Single and combined changes to a minibinder against a Rhodospirillales transglycosylase SLT domain-containing protein

The target was a transglycosylase SLT domain-containing protein from Rhodospirillales.

Target sequence: MPAPLLACVLAAAIRYDIPPRVFPTIWEVERGANGVVHRNADGSSDLGLMQINTRWVSVISKITHMPAVQTAARLVSDGCFNVAASAVVLRTYLDETHGDLMQAIGDYHSHTHGLNEDYQKKILEQARRLFPTPPAQ

Starting binder sequence: MRFKTLDELIDRIEEAFRGAKTERELLAVARRFRDSILSDPSARLSPRARRIFKKRLDEALEFLRFFFRDFGDDDD

Predicted starting complex, target first:
Amino acid sequence: MPAPLLACVLAAAIRYDIPPRVFPTIWEVERGANGVVHRNADGSSDLGLMQINTRWVSVISKITHMPAVQTAARLVSDGCFNVAASAVVLRTYLDETHGDLMQAIGDYHSHTHGLNEDYQKKILEQARRLFPTPPAQ
Amino acid sequence: MRFKTLDELIDRIEEAFRGAKTERELLAVARRFRDSILSDPSARLSPRARRIFKKRLDEALEFLRFFFRDFGDDDD
């Protein structure tokens, strides 16, 4: 990740109390990028860098006091805005799972499937690659 | 829940991080805020807010060291 994007990751991690390494790890698995939109079978889309599902647009719109169309456009094109939004999504799932990080990460991905053991395995592999002296899981 | 002082500190940290242009500058920002919180009781933070920010800034420093593979010259 370039330094300006890492700055956004650190800010989001601090604001939402998320381990910062979660963000580059999810990013490597999702293969998102600015301008990328992935259409899902259910009619929703995954937007931008962290592949945020369009179901979250109304929540992010309310938090940022921006119209929904502008919010979606920024999610597609603005990596730092997208990272901040992904932190909101992750915090929501962390609260719902009572702090179970791997379950929350699975739920982040599960916009079209439930718990995804293959996704969690990919996350652990990328975390090990990105952070070669890992802490406990 | 959220403290006004906590929110203000988060805003200042975010501004400082976004102003950093290099990985070394990110490390310097994280160290500066950690040291300010640890060394200055007049920072107008409750003991609880100090513990929260110390923890989060220590995690940020650990993240940067792992991500950058420890640039080698600082004591932790």

Nothing was measured; all structures and effects on binding were predicted by a model.

Trial 1 changed binder Phe66, which lay against target Phe131 and Thr133, to Glu. The swap was predicted to leave a far stronger binder and was carried forward. Glu66 formed a salt bridge with target Arg21, suggesting that charge pairing suited this spot better than aromatic packing.

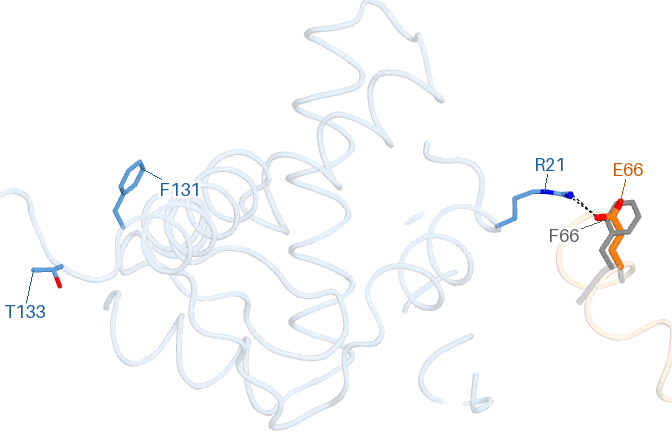
Phe66 to Glu beside target Arg21, Phe131 and Thr133, with the old side chain gray, the new one orange and target residues blue. These views use one predicted model apiece and draw its polar contacts as dashes; some don't hold up in repeat predictions, and the text doesn't count them.

Trial 2 changed Phe67, which touched target Leu6, to His. Predicted engagement was greatly impaired, and the change was dropped. His67 still reached Leu6, but its smaller, more polar ring probably suited that hydrophobic surface poorly.

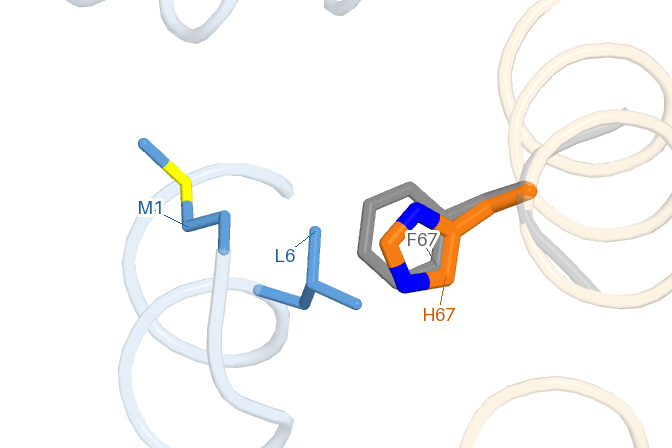
Phe67 to His, with target Met1 and Leu6.

Trial 3 combined Phe17 to Leu, Glu23 to Tyr and Phe63 to Leu. On the target, Phe17 had contacted Ala7, Leu10 and Ile14, Glu23 had grazed Ala3, and Phe63 had covered Leu6, Leu10, Pro20, Arg21 and Pro24. Checked in silico, the set looked about neutral and was not kept. Both leucines made shifted contacts, while Tyr23 met target Ala3 and Leu6 and hydrogen-bonded to the Met1 backbone. Gains and losses may have cancelled.

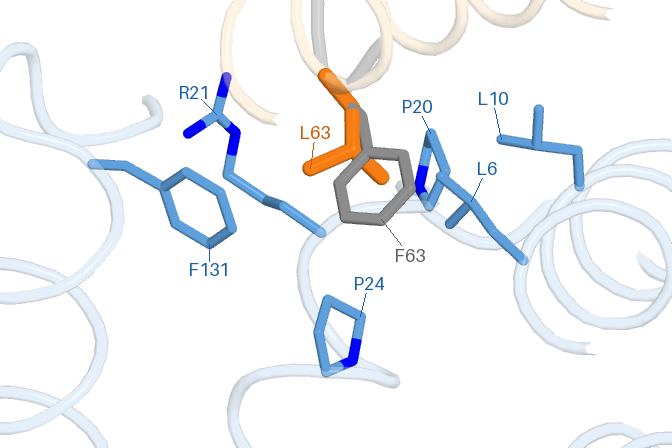
Phe63 to Leu, with target Leu6, Leu10, Pro20, Arg21, Pro24 and Phe131.

Trial 4 changed the same Phe17 to Gly and Glu23 to Phe, along with Lys55, which paired with target Asp17, to Arg. Of the two, the best design so far was much the better predicted binder. Arg55 kept the salt bridge and Phe23 reached target Ala3 and Leu6, but Gly17 only brushed Ala7. Lost packing and glycine's tendency to loosen helices may have contributed.

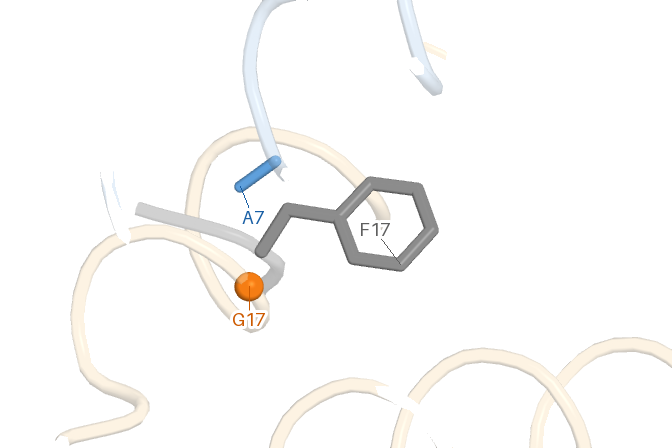
Phe17 to Gly, with target Ala7.

Trial 5 changed Ile10, which rested on target Ile14 and Arg15, to Leu. The variant was modelled as roughly affinity-preserving and was not kept. Leucine touched the same residues, apparently an adequate substitute of equal size.

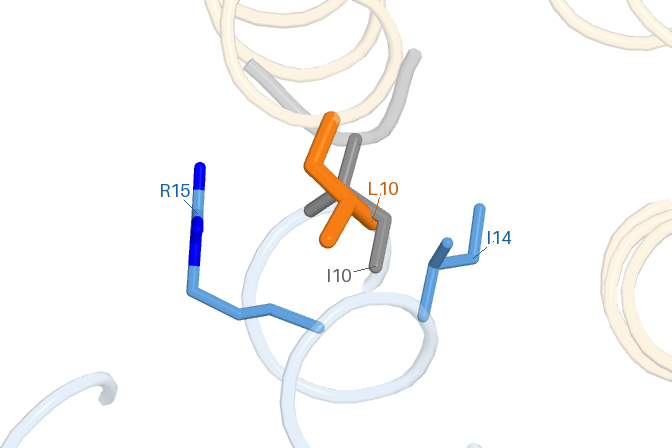
Ile10 to Leu, with target Ile14 and Arg15.

Trial 6 combined Leu26 to Phe, Leu64 to Ala and Glu66 to Ile. The leucines had together covered target Leu6, Ala7 and Leu10, and Glu66 had paired with Arg21. Computed engagement waned sharply, and the set was dropped. No reliable complex emerged; crowding, lost packing and the removed charge were all possible causes.

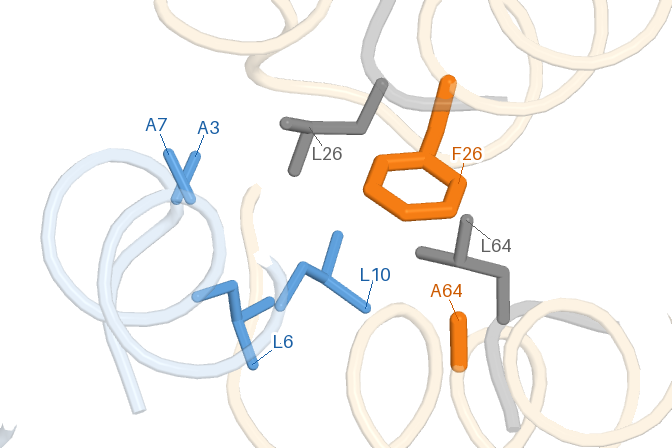
Leu26 to Phe and Leu64 to Ala, overlaid on the earlier pose near target Leu6, Ala7 and Leu10.

Trial 7 combined Glu14 to Trp, Arg18 to Leu and Glu66 to Gln. The glutamates had paired with target Arg15 and Arg21, while Arg18 had skimmed Ala7, Cys8 and Cys80. The swaps were predicted to leave a far weaker binder and were discarded. The variant could not be placed with confidence, perhaps because both arginines lost an acidic partner.

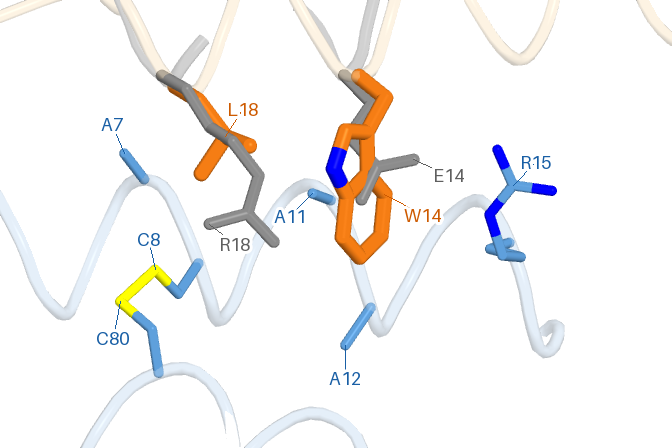
Glu14 to Trp and Arg18 to Leu, overlaid on the earlier pose near target Cys8, Ala11 and Arg15.

Trial 8 combined Asp11 to Leu, Leu26 to His and Glu62 to Gly. The acids had paired with target Arg15 and Arg21, and Leu26 had covered Leu6, Ala7 and Leu10. Predicted engagement was impaired, and the set was dropped. Both salt bridges disappeared and His26 retained only target Leu6, so weaker charge pairing and packing may both have mattered.

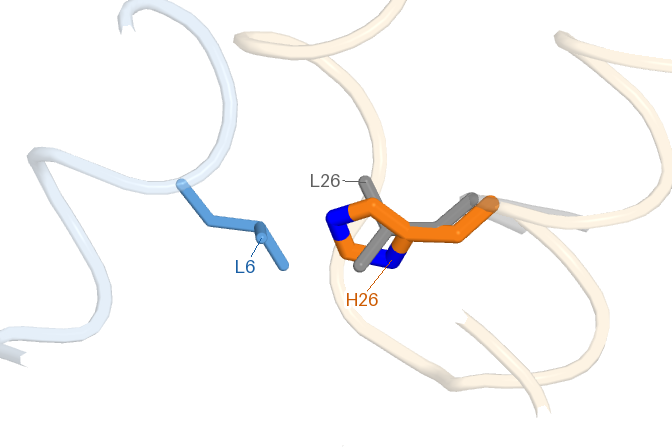
Leu26 to His, with target Leu6.

Trial 9 combined Phe53 to Val, Leu64 to Glu and Phe67 to Leu. Phe53 had grazed target Ile14, while Leu64 and Phe67 had touched target Leu10 and Leu6, respectively. In silico, this looked like a large downgrade and was discarded. No dependable pose was found; burying a charge against target Leu10 was one plausible cost.

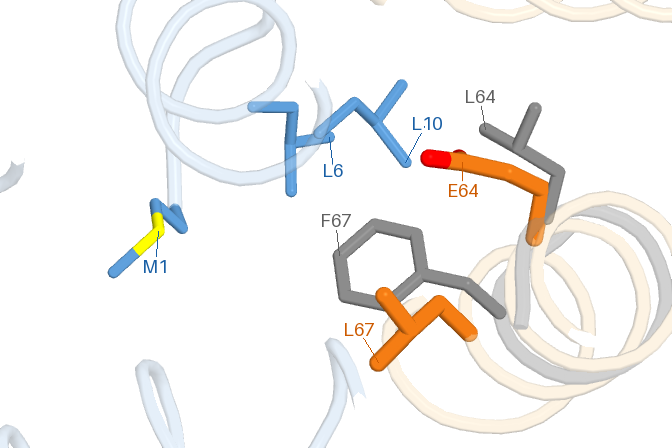
Phe67 to Leu and Leu64 to Glu, overlaid on the earlier pose near target Met1, Leu6 and Leu10.

Trial 10 changed only Glu23, in marginal contact with target Ala3, to Met. Of the two, the better predicted binder was the best design so far. Met23 reached target Leu6, while binder Leu26 lost target Leu10. These contacts did not clearly explain the decline.

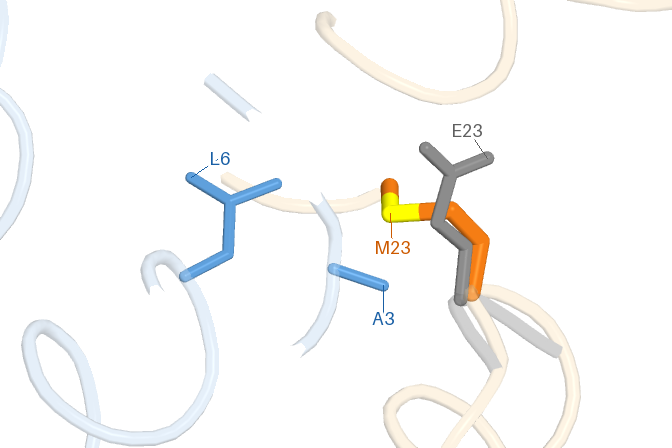
Glu23 to Met, with target Ala3 and Leu6.

Trial 11 repeated Phe17 to Leu and Phe63 to Leu, both on the hydrophobic surface around target Leu10, and changed Glu59, which sat near target Asp17, to Gln. The variant was modelled as affinity-enhancing and became the best design so far. On the target, Leu17 touched Leu10 and Ala11, Gln59 met Pro20, and Leu63 contacted Pro20, Arg21 and Phe131. Binder Glu62 also reached target Pro135 and the Ala136 backbone. Because the same leucines appeared in the neutral trial 3, relief of repulsion from Asp17 was a plausible explanation, although Gln59 was never tested alone.

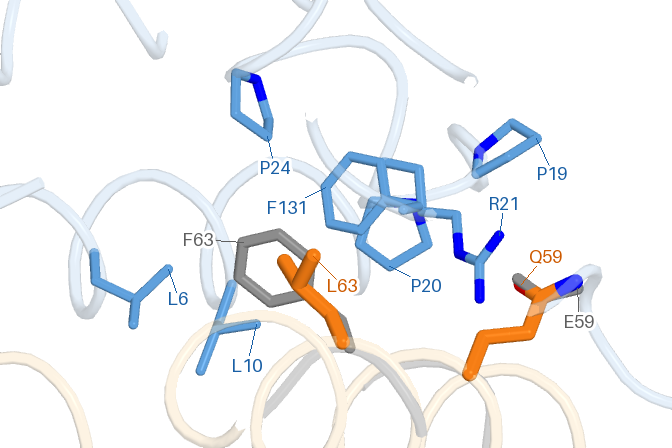
Phe63 to Leu and Glu59 to Gln, with target Leu10, Pro20, Arg21 and Phe131.

Trial 12 combined Glu14 to Arg, Leu17 to Val and Arg56 to Ile. On the target, Glu14 had paired with Arg15, Leu17 had touched Leu10 and Ala11, and Arg56 had bonded to Asp17 and the Ile14 backbone. Computed engagement fell steeply, and the set was dropped. The pose was uncertain, possibly because the changes removed complementary charges and set an arginine opposite Arg15.

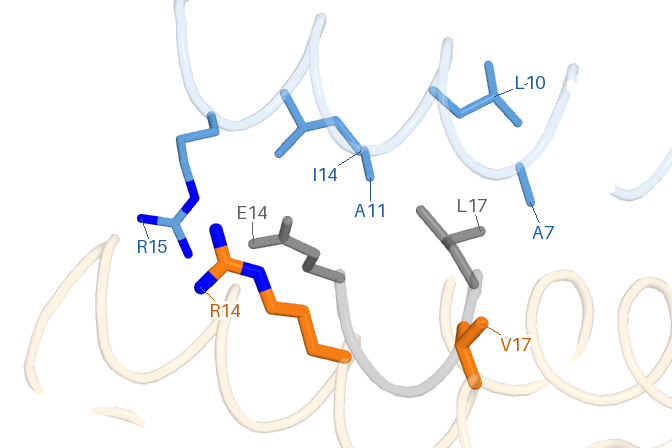
Leu17 to Val and Glu14 to Arg, overlaid on the earlier pose near target Leu10, Ala11 and Arg15.

Trial 13 combined Leu17 to Ser, Arg18 to Val and Phe67 to Leu. Leu17 had contacted target Leu10 and Ala11, Arg18 had been peripheral, and Phe67 had covered target Met1, Leu6 and Phe131. The swaps were expected to leave a far weaker binder and were discarded. No trustworthy complex was obtained, perhaps reflecting reduced hydrophobic coverage by two helices.

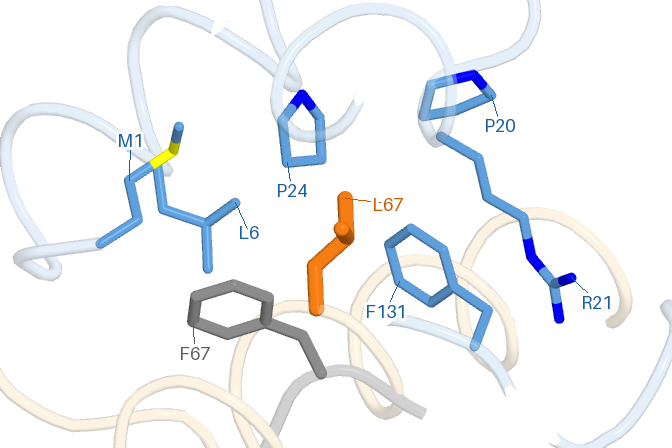
Phe67 to Leu, overlaid on the earlier pose near target Met1, Leu6 and Phe131.

Trial 14 combined Glu14 to Tyr, Phe53 to Leu and Glu62 to Asp. On the target, Glu14 had contacted Ala11 and Arg15, Phe53 had brushed Ile14, and Glu62 had engaged Arg21, Pro135 and Ala136. Predicted engagement was severely impaired, and the set was dropped. Asp62 kept its partners, Leu53 had no stable one, and Tyr14 lay against Ala11 and Arg15 without a salt bridge. That missing bridge, or altered packing within the binder, may have been responsible.

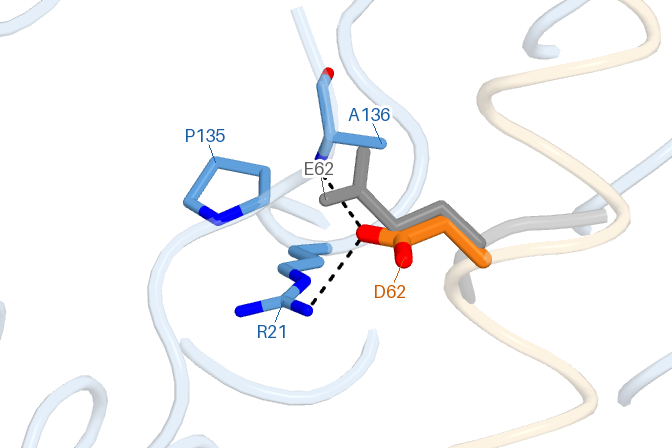
Glu62 to Asp, with target Arg21, Pro135 and Ala136.

Trial 15 combined Arg32 to Glu, Arg44 to Leu and Phe67 to Glu. Only Phe67 had consistently touched the target, at Met1, Leu6 and Phe131. In silico, the set looked like a major downgrade and was discarded. Its placement was unresolved, though a carboxylate probably suited that nonpolar patch poorly.

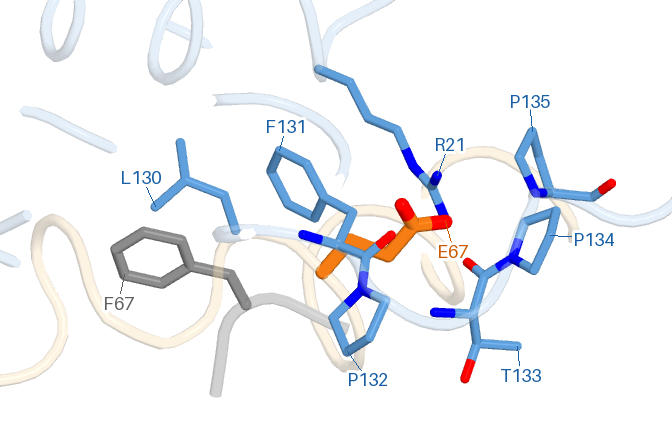
Phe67 to Glu, overlaid on the earlier pose, with target Arg21 and Leu130 through Pro135.

Trial 16 combined Lys21 to Arg, Phe53 to Met and Arg56 to Phe. The first two had grazed target Ala3 and Ile14, respectively, whereas Arg56 had bonded to Asp17 and the Ile14 backbone. The best design so far remained the better predicted binder by a wide margin. The variant had no reliable pose, possibly because phenylalanine could supply neither polar interaction.

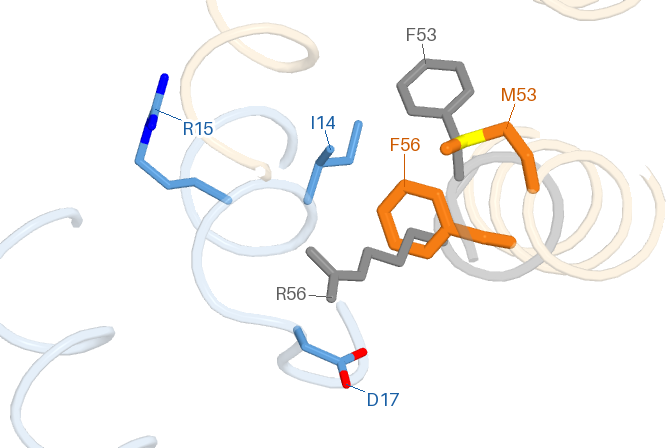
Arg56 to Phe and Phe53 to Met, overlaid on the earlier pose near target Ile14, Arg15 and Asp17.

Trial 17 combined Glu23 to Arg, Ala60 to Leu and Leu64 to Val. On the target, Glu23 had skimmed Ala3, Ala60 had lightly touched Leu10, Ile14 and Pro20, and Leu64 had rested on Leu6 and Leu10. The variant was modelled as strongly affinity-lowering and was dropped. Its contacts could not be assigned, but Leu60 may have crowded a tight space.

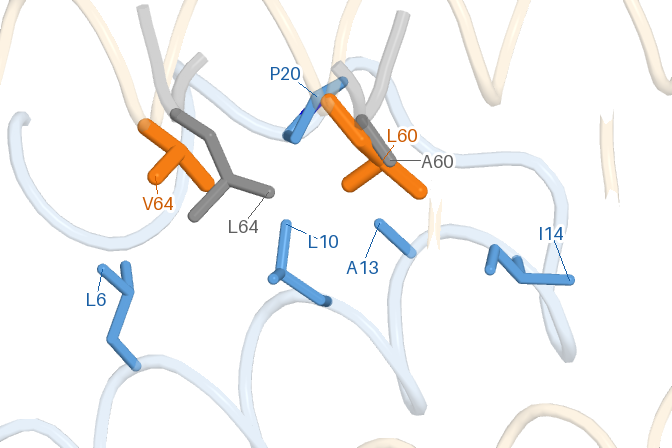
Ala60 to Leu and Leu64 to Val, with target Leu6, Leu10, Ile14 and Pro20.

Trial 18 combined Ile10 to Leu, Glu23 to Tyr and Phe68 to Met. On the target, Ile10 had contacted Ile14 and Arg15, Glu23 had grazed Ala3, and Phe68 had touched Leu6. Computed engagement intensified, and the changes were kept. Binder Leu10 retained both partners, Met68 had no lasting contact, and Tyr23 lay against target Ala3 and Leu6 while hydrogen-bonding to the Met1 backbone. That bond, unavailable to a Met or Phe side chain, may have helped, but Tyr23 also appeared in the neutral trial 3 and was never tested alone.

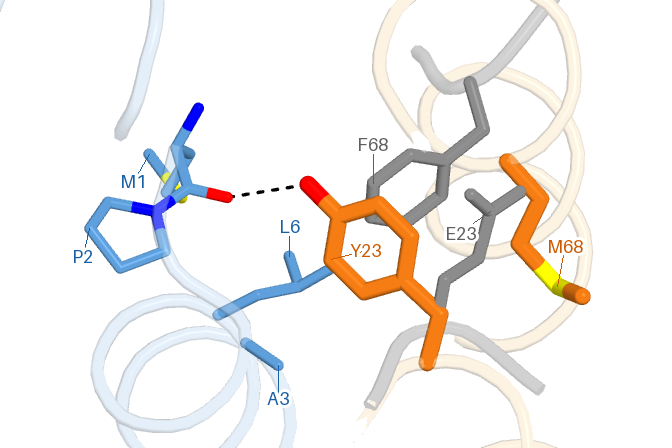
Glu23 to Tyr and Phe68 to Met, with target Met1, Pro2, Ala3 and Leu6.

The best design overall carried the changes from trials 1, 11 and 18 and was predicted to bind far better than the start.

Final binder sequence: MRFKTLDELLDRIEEALRGAKTYRELLAVARRFRDSILSDPSARLSPRARRIFKKRLDQALELLREFMRDFGDDDD

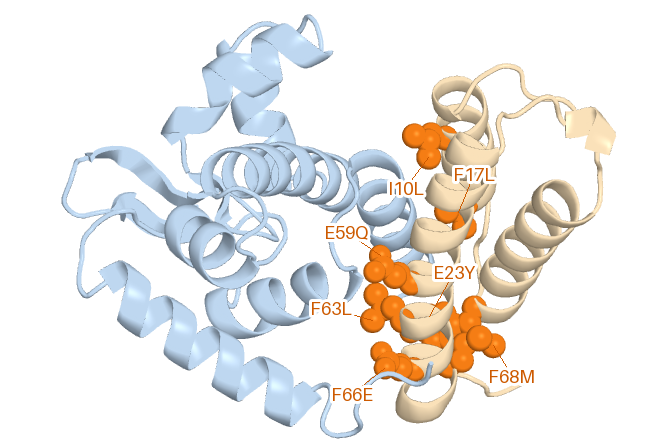
The final complex, with the target pale blue, the binder pale orange and side chains differing from the start as orange spheres.

The predictions favored hydrophobic coverage of the target surface around Leu6, Leu10, Ile14 and Pro20, supplied by binder Leu10, Ile13, Leu17, Leu26, Leu63, Leu64 and Phe67, with a small Ala60. Around this patch they favored complementary charges: binder Asp11 and Glu14 against target Arg15, Arg56 against target Asp17, and Glu66, the only gain traced to a single change, against target Arg21. The preferred design also had a neutral Gln59, and hydrogen bonds from Tyr23 and Glu62 to the target backbone.

The predictions disfavored His67 and Met23 individually. With less certainty, since the changes came in groups, they also argued against removing the salt bridges of binder positions 14 and 56, enlarging position 60, and placing polar or very small residues at positions 17, 26 and 64.